User: What surface does this antibody Fv cover on its target, the bacterial UPF0102 protein DIU46_01065?

Target: MTNISGQWGEAKAAEYLRGLGYEIKLMNWRSRFGEVDIVAQEGGTVVFVEVKTRQRYRGMFGTPLDAITPDKVRRLSRLAADFSAQYKLSLPIRLDVVAVTANDTPRLIRGVEPIDINR

Starting Fv: VH: QVQLVQSGAEVKKPGASVKVSCKASGYTFTKYALNWMRQAPGQGLEWMGWIHPLTGVPTYADKFQGRVTFTLDTSISTAYMELSRLRSDDTAVYYCARFFHGEDRDDGGFDIWGQGTLVTVSS VL: DVVMTQSPLSLPVTLGQPASISCRSSQSLIDIVRTNDLHWYLQKPGQSPQLLIYLASKRFSGVPDRFSGSGSGTDFTLKISRVEAEDVGVYYCMQSRQTPRTFGQGTKLEIK

This is the structural model for those sequences.
């Protein structure tokens, strides 16, 4: 059975990120604006990581980056603001995406940055 | 049982190289980073760097950059540390250790250590 | 590099009495989620180091509850409430907040 659950996919992403030198700080962090799958640190950079799980990754009509909508960017910016307030941080937060499939090495897309929600 | 077993003691001449092995058992080898430390006789511990078996990506302490190489053989759950251009002040006990983490966050600390490998460098 | 400074370097103790070891770092060890990346090890005579305390205050599995850690930022303390013969050895603090990871000089605990 090659079934992928969200928890399994997140665990695989975390293992992969640790293998790349990321420090995993929180899993499934929540605020009033939603949830961040993984909060990590790469060197001095705080990173929100979104985990995408599929039997086989196949984005409709393009790349995984094309799936990031203005609404999603706004939500991520609000999550970043809440996180920074809760932990009293002044550092910028980067968005990364990890795609996980049952049978392949996870794929990392670094630096998908949120758009400023003030607009 | 979870353990790390290292290769036996070695005696080397200055200018030679040494390769120390560290075999893991009792846990999923690719789940945890392996770190290398050394301890000169009567001295404290010094971190040399780490490698993660899932990716094979090493990080070396600046002091050892250019002289140390970390490698893996994942088929036998074994890590290797090779130190080249040996000098008398490289005489030390060399340790591998696993970096502990929990399920949902990094924890820190080396929870499992190898038994140590004495490397003696003398003319 | 983060310099880790332990005191005392030699600690003779009477069996059954408390012991306290200080560790100071040259930089804050607080991470982005407000935990301290400071760990304590014991190296018994002729043995490899063993983990006692991680993240400044968390006792590792199987470590007796007479061991406790405290502190935050740059000042940390390991306490042994009642020293036993098996506690003899060299105690090290270590930081994992920055690369390179660095150890204190060690504190040799002996029974007097």
């Amino acid at each position: 059975m090659t079934n992928i659950s969200g928890q399994w996919g997140e665990a695989k992403a975390a293992e992969y990120l640790r293998g790349l030198g990321y420090e995993i700080k929180l899993m499934n962090w929540r605020s009033r604006f939603g949830e961040v799958d993984i909060v990590a640190q790469e060197g001095g950079t705080v990173v929100f990581v979104e985990v995408k799980t599929r039997q086989r990754y196949r984005g409709m009509f393009g790349t995984p980056l094309d799936a990031i909508t203005p609404d999603k960017v706004r939500r991520l910016s609000r999550l970043a603001a809440d996180f920074s307030a809760q932990y009293k941080l002044s550092l910028p937060i980067r968005l990364d995406v990890v795609a996980v499939t049952a049978n392949d090495t996870p794929r990392l897309i670094r630096g998908v940055e949120p758009i400023d929600i003030n607009r | 049982q979870v353990q790390l077993v290292q290769s036996g003691a070695e005696v080397k001449k200055p200018g030679a190289s040494v390769k120390v092995s560290c075999k893991a058992s009792g846990y999923t080898f690719t789940k945890y980073a392996l770190n290398w430390m050394r301890q000169a006789p009567g001295q404290g511990l010094e971190w040399m760097g780490w490698i993660h078996p899932l990716t094979g990506v090493p990080t070396y302490a600046d002091k050892f950059q250019g002289r140390v190489t970390f490698t893996l053989d994942t088929s036998i759950s074994t890590a290797y540390m090779e130190l080249s251009r040996l000098r008398s002040d490289d005489t030390a006990v060399y340790y591998c250790a696993r970096f502990f983490h929990g399920e949902d966050r990094d924890d820190g600390g080396f929870d499992i250590w190898g038994q140590g490998t004495l490397v003696t460098v003398s003319s | 590099d983060v310099v880790m400074t332990q005191s005392p370097l030699s600690l003779p103790v009477t069996l059954g009495q408390p012991a306290s070891i200080s560790c100071r770092s040259s930089q804050s060890l607080i991470d982005i989620v407000r935990t301290n990346d400071l760990h304590w090890y014991l190296q018994k005579p002729g043995q490899s180091p063993q983990l006692l305390i991680y993240l400044a205050s968390k006792r590792f599995s199987g470590v007796p509850d007479r061991f406790s850690g405290s502190g935050s930022g740059t000042d940390f303390t390991l306490k042994i409430s009642r020293v036993e013969a098996e506690d003899v050895g060299v105690y090290y603090c270590m930081q994992s907040r920055q690369t390179p990871r660095t150890f204190g000089q060690g504190t040799k605990l002996e029974i007097k």

Expert: It covers a helix end, the following strand and a neighbouring hydrophobic patch. All structures and binding outcomes here are computed predictions, not measurements. H: and L: mark the heavy and light chains, each numbered sequentially; target residues have no prefix.

CDR-H2 rests on the stretch from Glu15 to Gly21. In CDR-H3, H:Asp106 forms a salt bridge with Arg18 and hydrogen-bonds to the Ile24 backbone. The light chain meets Glu23, Lys25 and the patch around Val46, Tyr87 and Leu89.

User: What happens with L:Asp31Trp, L:Ile32Ala, L:Val33Thr and L:Arg97Trp?

Expert: L:Asp31 pairs with Lys25, and L:Arg97 with Glu23. L:Ile32 lies against Lys25, Gln41, Val46 and Leu89, and L:Val33 against Lys25, Leu26 and Tyr87. This trial ranks far worse than the start, with no reliable pose. Losing both salt bridges and hydrophobic bulk probably hurts, but no single change can be blamed.

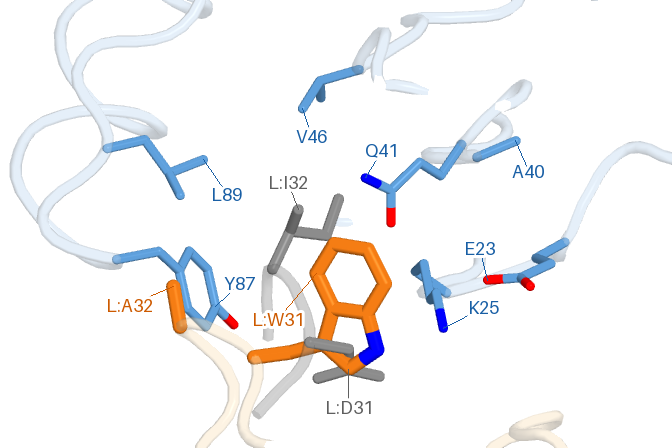
L:Ile32Ala and L:Asp31Trp overlaid on the earlier pose near Lys25, Val46 and Leu89, with old side chains gray, new ones orange and target residues blue. The close-ups each come from a single predicted structure, whose polar contacts are dashed; the text follows the consensus of the predictions, so the two can differ.

User: And H:Trp50Tyr with L:Val33Ser?

Expert: H:Trp50 covers Gly21, while L:Val33 sits by Leu26 and Tyr87. Predicted affinity falls sharply, and the placement is uncertain. Both replacements are smaller and more polar, so they may cover these surfaces less well.

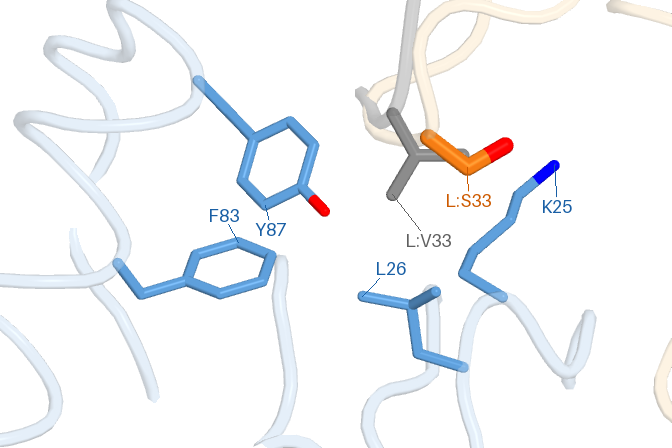
L:Val33Ser overlaid on the earlier pose near Lys25, Leu26, Phe83 and Tyr87.

User: What about H:Arg105Asn alone?

Expert: The arginine only grazes Arg18, Ile24 and Lys25. The change is predicted to impair binding severely, leaving no dependable pose. Such light contacts do not explain the loss.

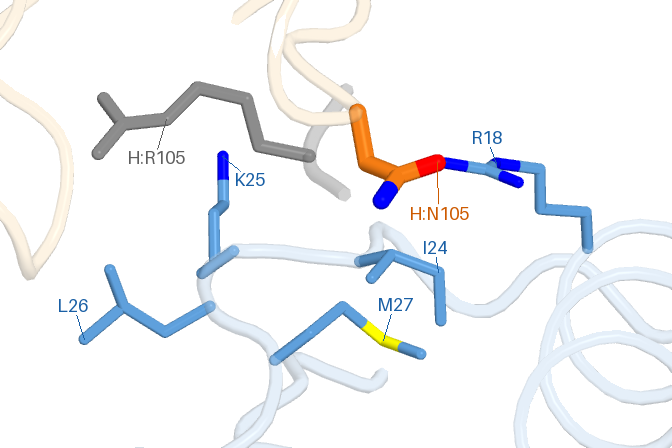
H:Arg105Asn beside Arg18, Ile24 and Lys25.

User: How do H:Asp104Arg and L:Asp37Glu fare?

Expert: H:Asp104 brushes Ile24, Leu26 and Met27, and L:Asp37 sits near the similarly charged Glu23. The variant is a better predicted binder and becomes the parent, the design that later changes build on. H:Arg104 lies against Met27 and hydrogen-bonds to its backbone and to Asn28. L:Glu37 remains near Glu23 but gains a salt bridge to Lys25. Longer reach may help at either position.

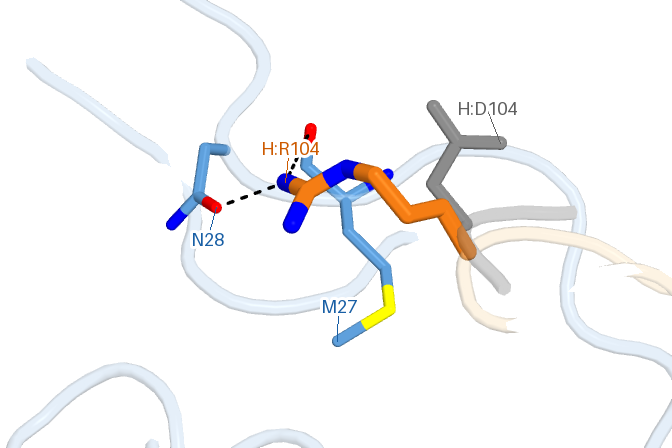
H:Asp104Arg beside Met27 and Asn28.

User: What do L:Arg34Val and L:Glu37Lys do?

Expert: L:Arg34 skims Tyr87, and L:Glu37 pairs with Lys25. The trial ranks far worse than the parent and cannot be placed reliably. Lysine might suit Glu23 but would probably repel Lys25; the valine may also contribute.

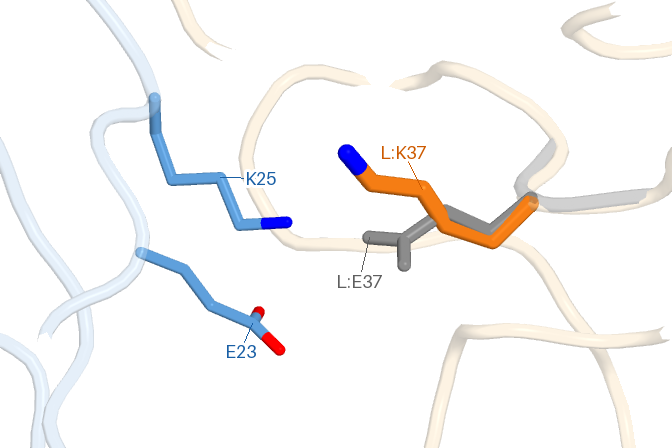
L:Glu37Lys overlaid on the earlier pose near Glu23 and Lys25.

User: And H:Leu54Arg with L:Glu37Asp?

Expert: H:Leu54 leans on Glu15, while L:Glu37 bridges to Lys25. Together the changes are predicted to diminish binding greatly. No trustworthy pose emerges to show whether arginine reaches Glu15. It may fit poorly, or the shorter acid may serve Lys25 less well.

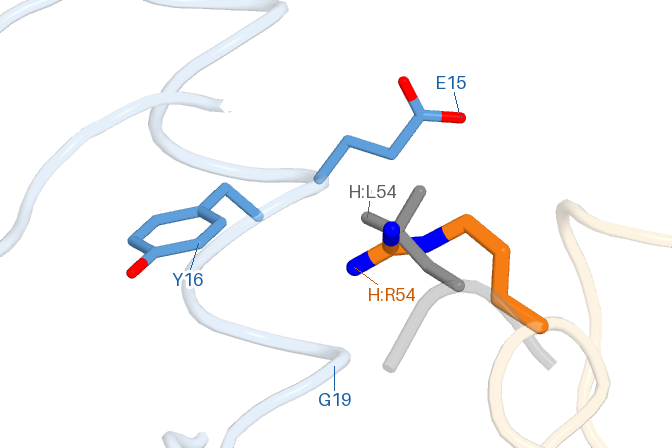
H:Leu54Arg beside Glu15, Tyr16 and Gly19.

User: What about H:Glu103Ile and H:Arg105Ile?

Expert: The H:Glu103 backbone hydrogen-bonds to Arg18, and H:Arg105 rests on Lys25. Predicted affinity falls steeply. Both isoleucines make only glancing contact, and hydrogen bonds from H:Gly102 to Arg18 and H:Arg104 to Met27 disappear. The branched side chains may reshape the loop.

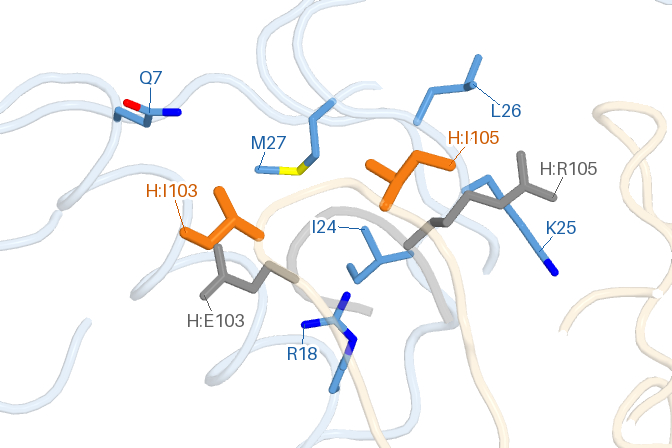
H:Arg105Ile and H:Glu103Ile with Arg18, Lys25 and Met27.

User: How about H:Val57Lys, H:Phe99Ser, H:Gly102Thr and H:Gly108Thr?

Expert: H:Val57 grazes Gly19, the H:Gly102 backbone bonds to Arg18, and the other two make no lasting target contact. The set is predicted to improve binding and becomes the parent.

H:Lys57 hydrogen-bonds to the Leu20 backbone, H:Thr102 only brushes Arg18, and H:Ser99 and H:Thr108 stay off the target. H:Asp107 now meets Glu23 and H:Arg105 nears Lys25, despite their like charges. The L:Asp31 salt bridge, the H:Arg104 bond to Asn28 and the H:Thr55 contact with Leu20 are lost. The new bond or a resettled CDR-H3 could account for the gain.

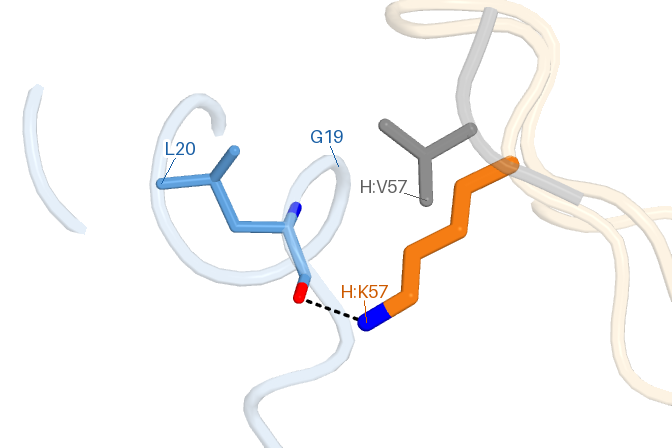
H:Val57Lys beside Gly19 and Leu20.

User: What does L:Glu37Asp do by itself?

Expert: The glutamate pairs with Lys25. Shortening it gives a poorer predicted binder, so it stays. Aspartate keeps that salt bridge and L:Asp31 regains its own, so the contacts leave the drop unexplained. Glutamate may simply reach Lys25 with better geometry.

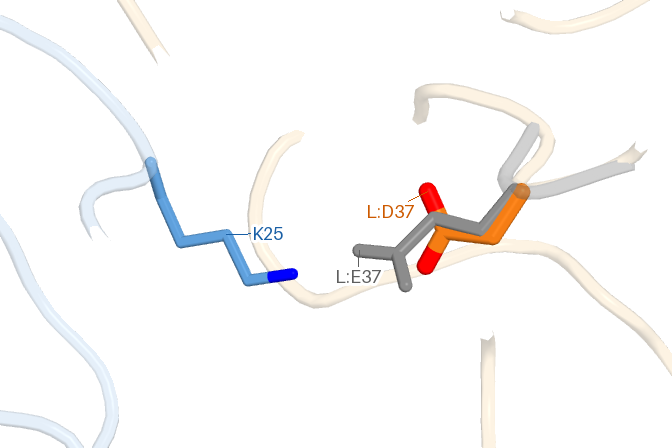
L:Glu37Asp beside Lys25.

User: And L:Ile30Leu?

Expert: This CDR-L1 residue has no persistent contact with the target. Predicted affinity rises, and the change is kept. Leucine also stays off the target, while H:Arg105 gains a hydrogen bond to the Lys25 backbone. The effect is presumably indirect, perhaps through loop packing.

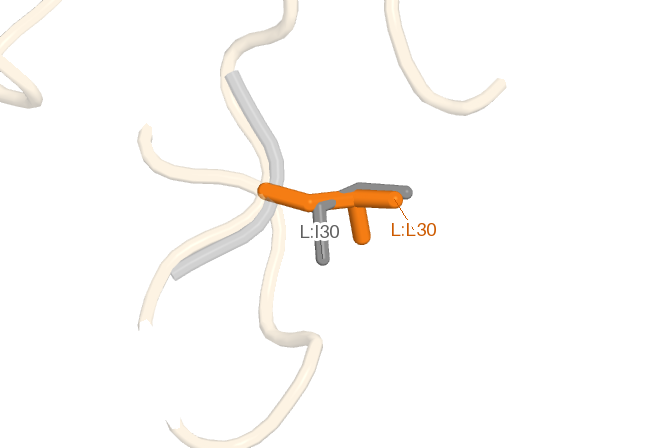
L:Ile30Leu, with no target residue close enough to draw.

User: What about H:Glu103Ile on its own?

Expert: In this parent, the glutamate just brushes Met27. The variant ranks far worse and has no convincing pose. That faint contact cannot explain it, but both trials with isoleucine here fare badly, suggesting that the loop tolerates it poorly.

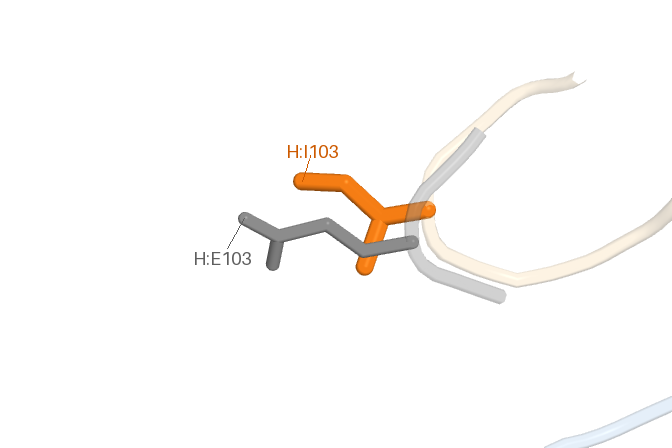
H:Glu103Ile, with no target residue near enough to show.

User: What comes of L:Asp31Tyr, L:Ile32Leu, L:Val33His and L:Arg101His?

Expert: L:Asp31 now only skims Lys25. L:Ile32 and L:Val33 cover the hydrophobic patch, including Phe83, and L:Arg101 forms a salt bridge with Glu23. The result is a much poorer predicted binder whose placement is unclear. A disturbed fit on the patch and loss of the positive charge are both plausible causes.

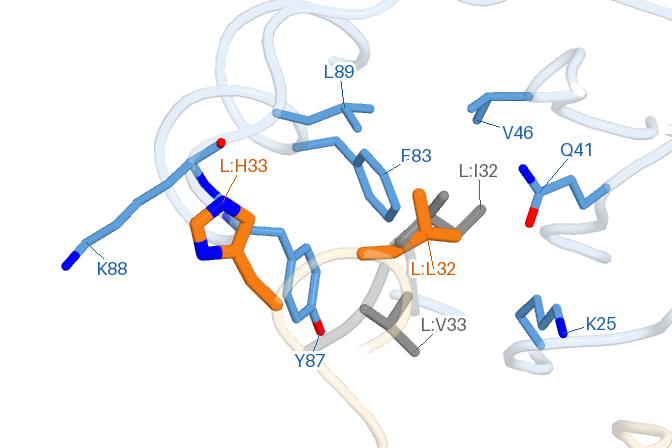
L:Ile32Leu and L:Val33His overlaid on the earlier pose near Val46, Phe83, Tyr87 and Leu89.

User: And H:Thr102Leu?

Expert: The threonine lightly touches Arg18. Replacing it is predicted to impair binding greatly. The pose shifts: leucine grazes Met27, H:His52 leaves Arg18 and Gly19, H:Leu54 moves to Gln7, and H:Thr55 meets Ala11 and Lys12. The larger side chain may not fit the parent's arrangement.

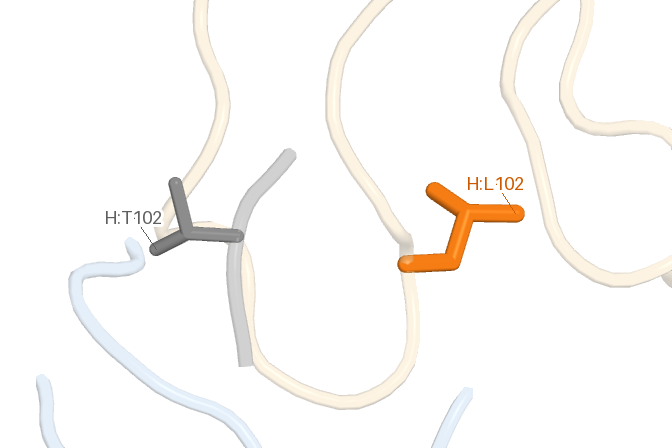
H:Thr102Leu with the old binder overlaid on the new pose and no target residue close enough to draw.

User: How do H:Lys57Val, H:Arg104Asp, H:Asp107Leu and L:Arg34Gly fare?

Expert: H:Lys57 now brushes Leu20, and H:Arg104 bonds to the Met27 backbone. H:Asp107 touches Glu23 and pairs with Lys25, while L:Arg34 rests on Tyr87. This trial ranks worse, so the parent stands. H:Val57 and H:Leu107 lose regular contact, H:Asp104 and L:Gly34 scarcely reach the target, and L:Arg97 loses its bond to Gln41. The cost may be spread among these losses.

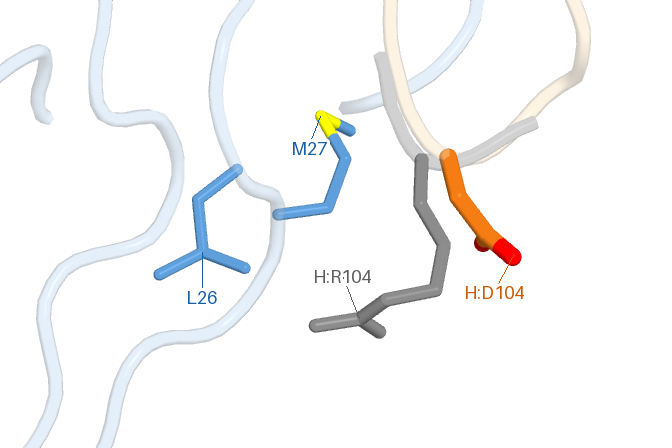
H:Arg104Asp beside Leu26 and Met27.

User: What about H:Pro58Lys?

Expert: This CDR-H2 proline makes no sustained target contact. The change is predicted to boost binding and is carried forward. The lysine stays off the target too, but neighbouring H:Lys57 now lies against Gly21. Removing proline may free the backbone to settle closer.

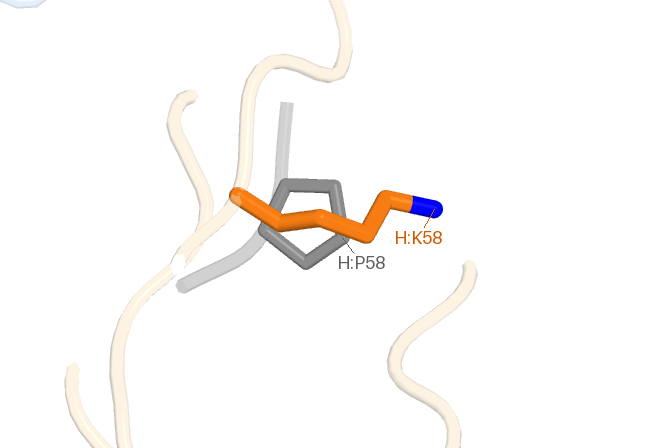
H:Pro58Lys, with no target residue within drawing range.

User: Which design is best overall, and what does this target want?

Expert: That last parent ranks best, far better than the start, with a confidently predicted interface. It carries H:Val57Lys, H:Pro58Lys, H:Phe99Ser, H:Gly102Thr, H:Asp104Arg, H:Gly108Thr, L:Ile30Leu and L:Asp37Glu.

Final Fv: VH: QVQLVQSGAEVKKPGASVKVSCKASGYTFTKYALNWMRQAPGQGLEWMGWIHPLTGKKTYADKFQGRVTFTLDTSISTAYMELSRLRSDDTAVYYCARSFHTERRDDTGFDIWGQGTLVTVSS VL: DVVMTQSPLSLPVTLGQPASISCRSSQSLLDIVRTNELHWYLQKPGQSPQLLIYLASKRFSGVPDRFSGSGSGTDFTLKISRVEAEDVGVYYCMQSRQTPRTFGQGTKLEIK

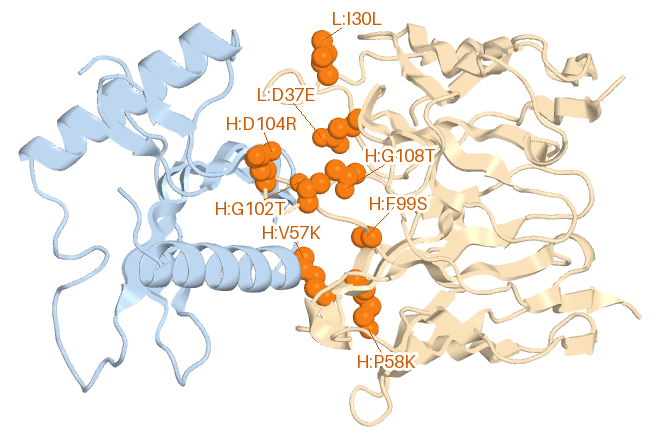
The final complex, with the target pale blue, the binder pale orange and side chains that differ from the start as orange spheres.

The predictions favor a charged centre flanked by close packing. In the centre, H:Asp106 engages Arg18 and the Ile24 backbone, H:Asp107 and L:Glu37 pair with Lys25, and L:Arg101 pairs with Glu23. Glutamate is preferred to aspartate at L:37, and arginine to asparagine at H:105, which lies against Lys25.

On one flank, aromatic H:Trp50 and H:His52 join H:Leu54, H:Thr55 and H:Lys57 to cover Arg18 through Gly21. On the other, branched hydrophobic L:Ile32 and L:Val33 cover Leu26, Val46, Phe83, Tyr87 and Leu89, though neither is changed in isolation.

The predictions argue against isoleucine at H:103, leucine at H:102, and combinations that strip away salt bridges or put polar residues on the hydrophobic patch. They also favor L:Leu30 and H:Lys58, which lie outside the interface and probably help by shaping the loops that form it.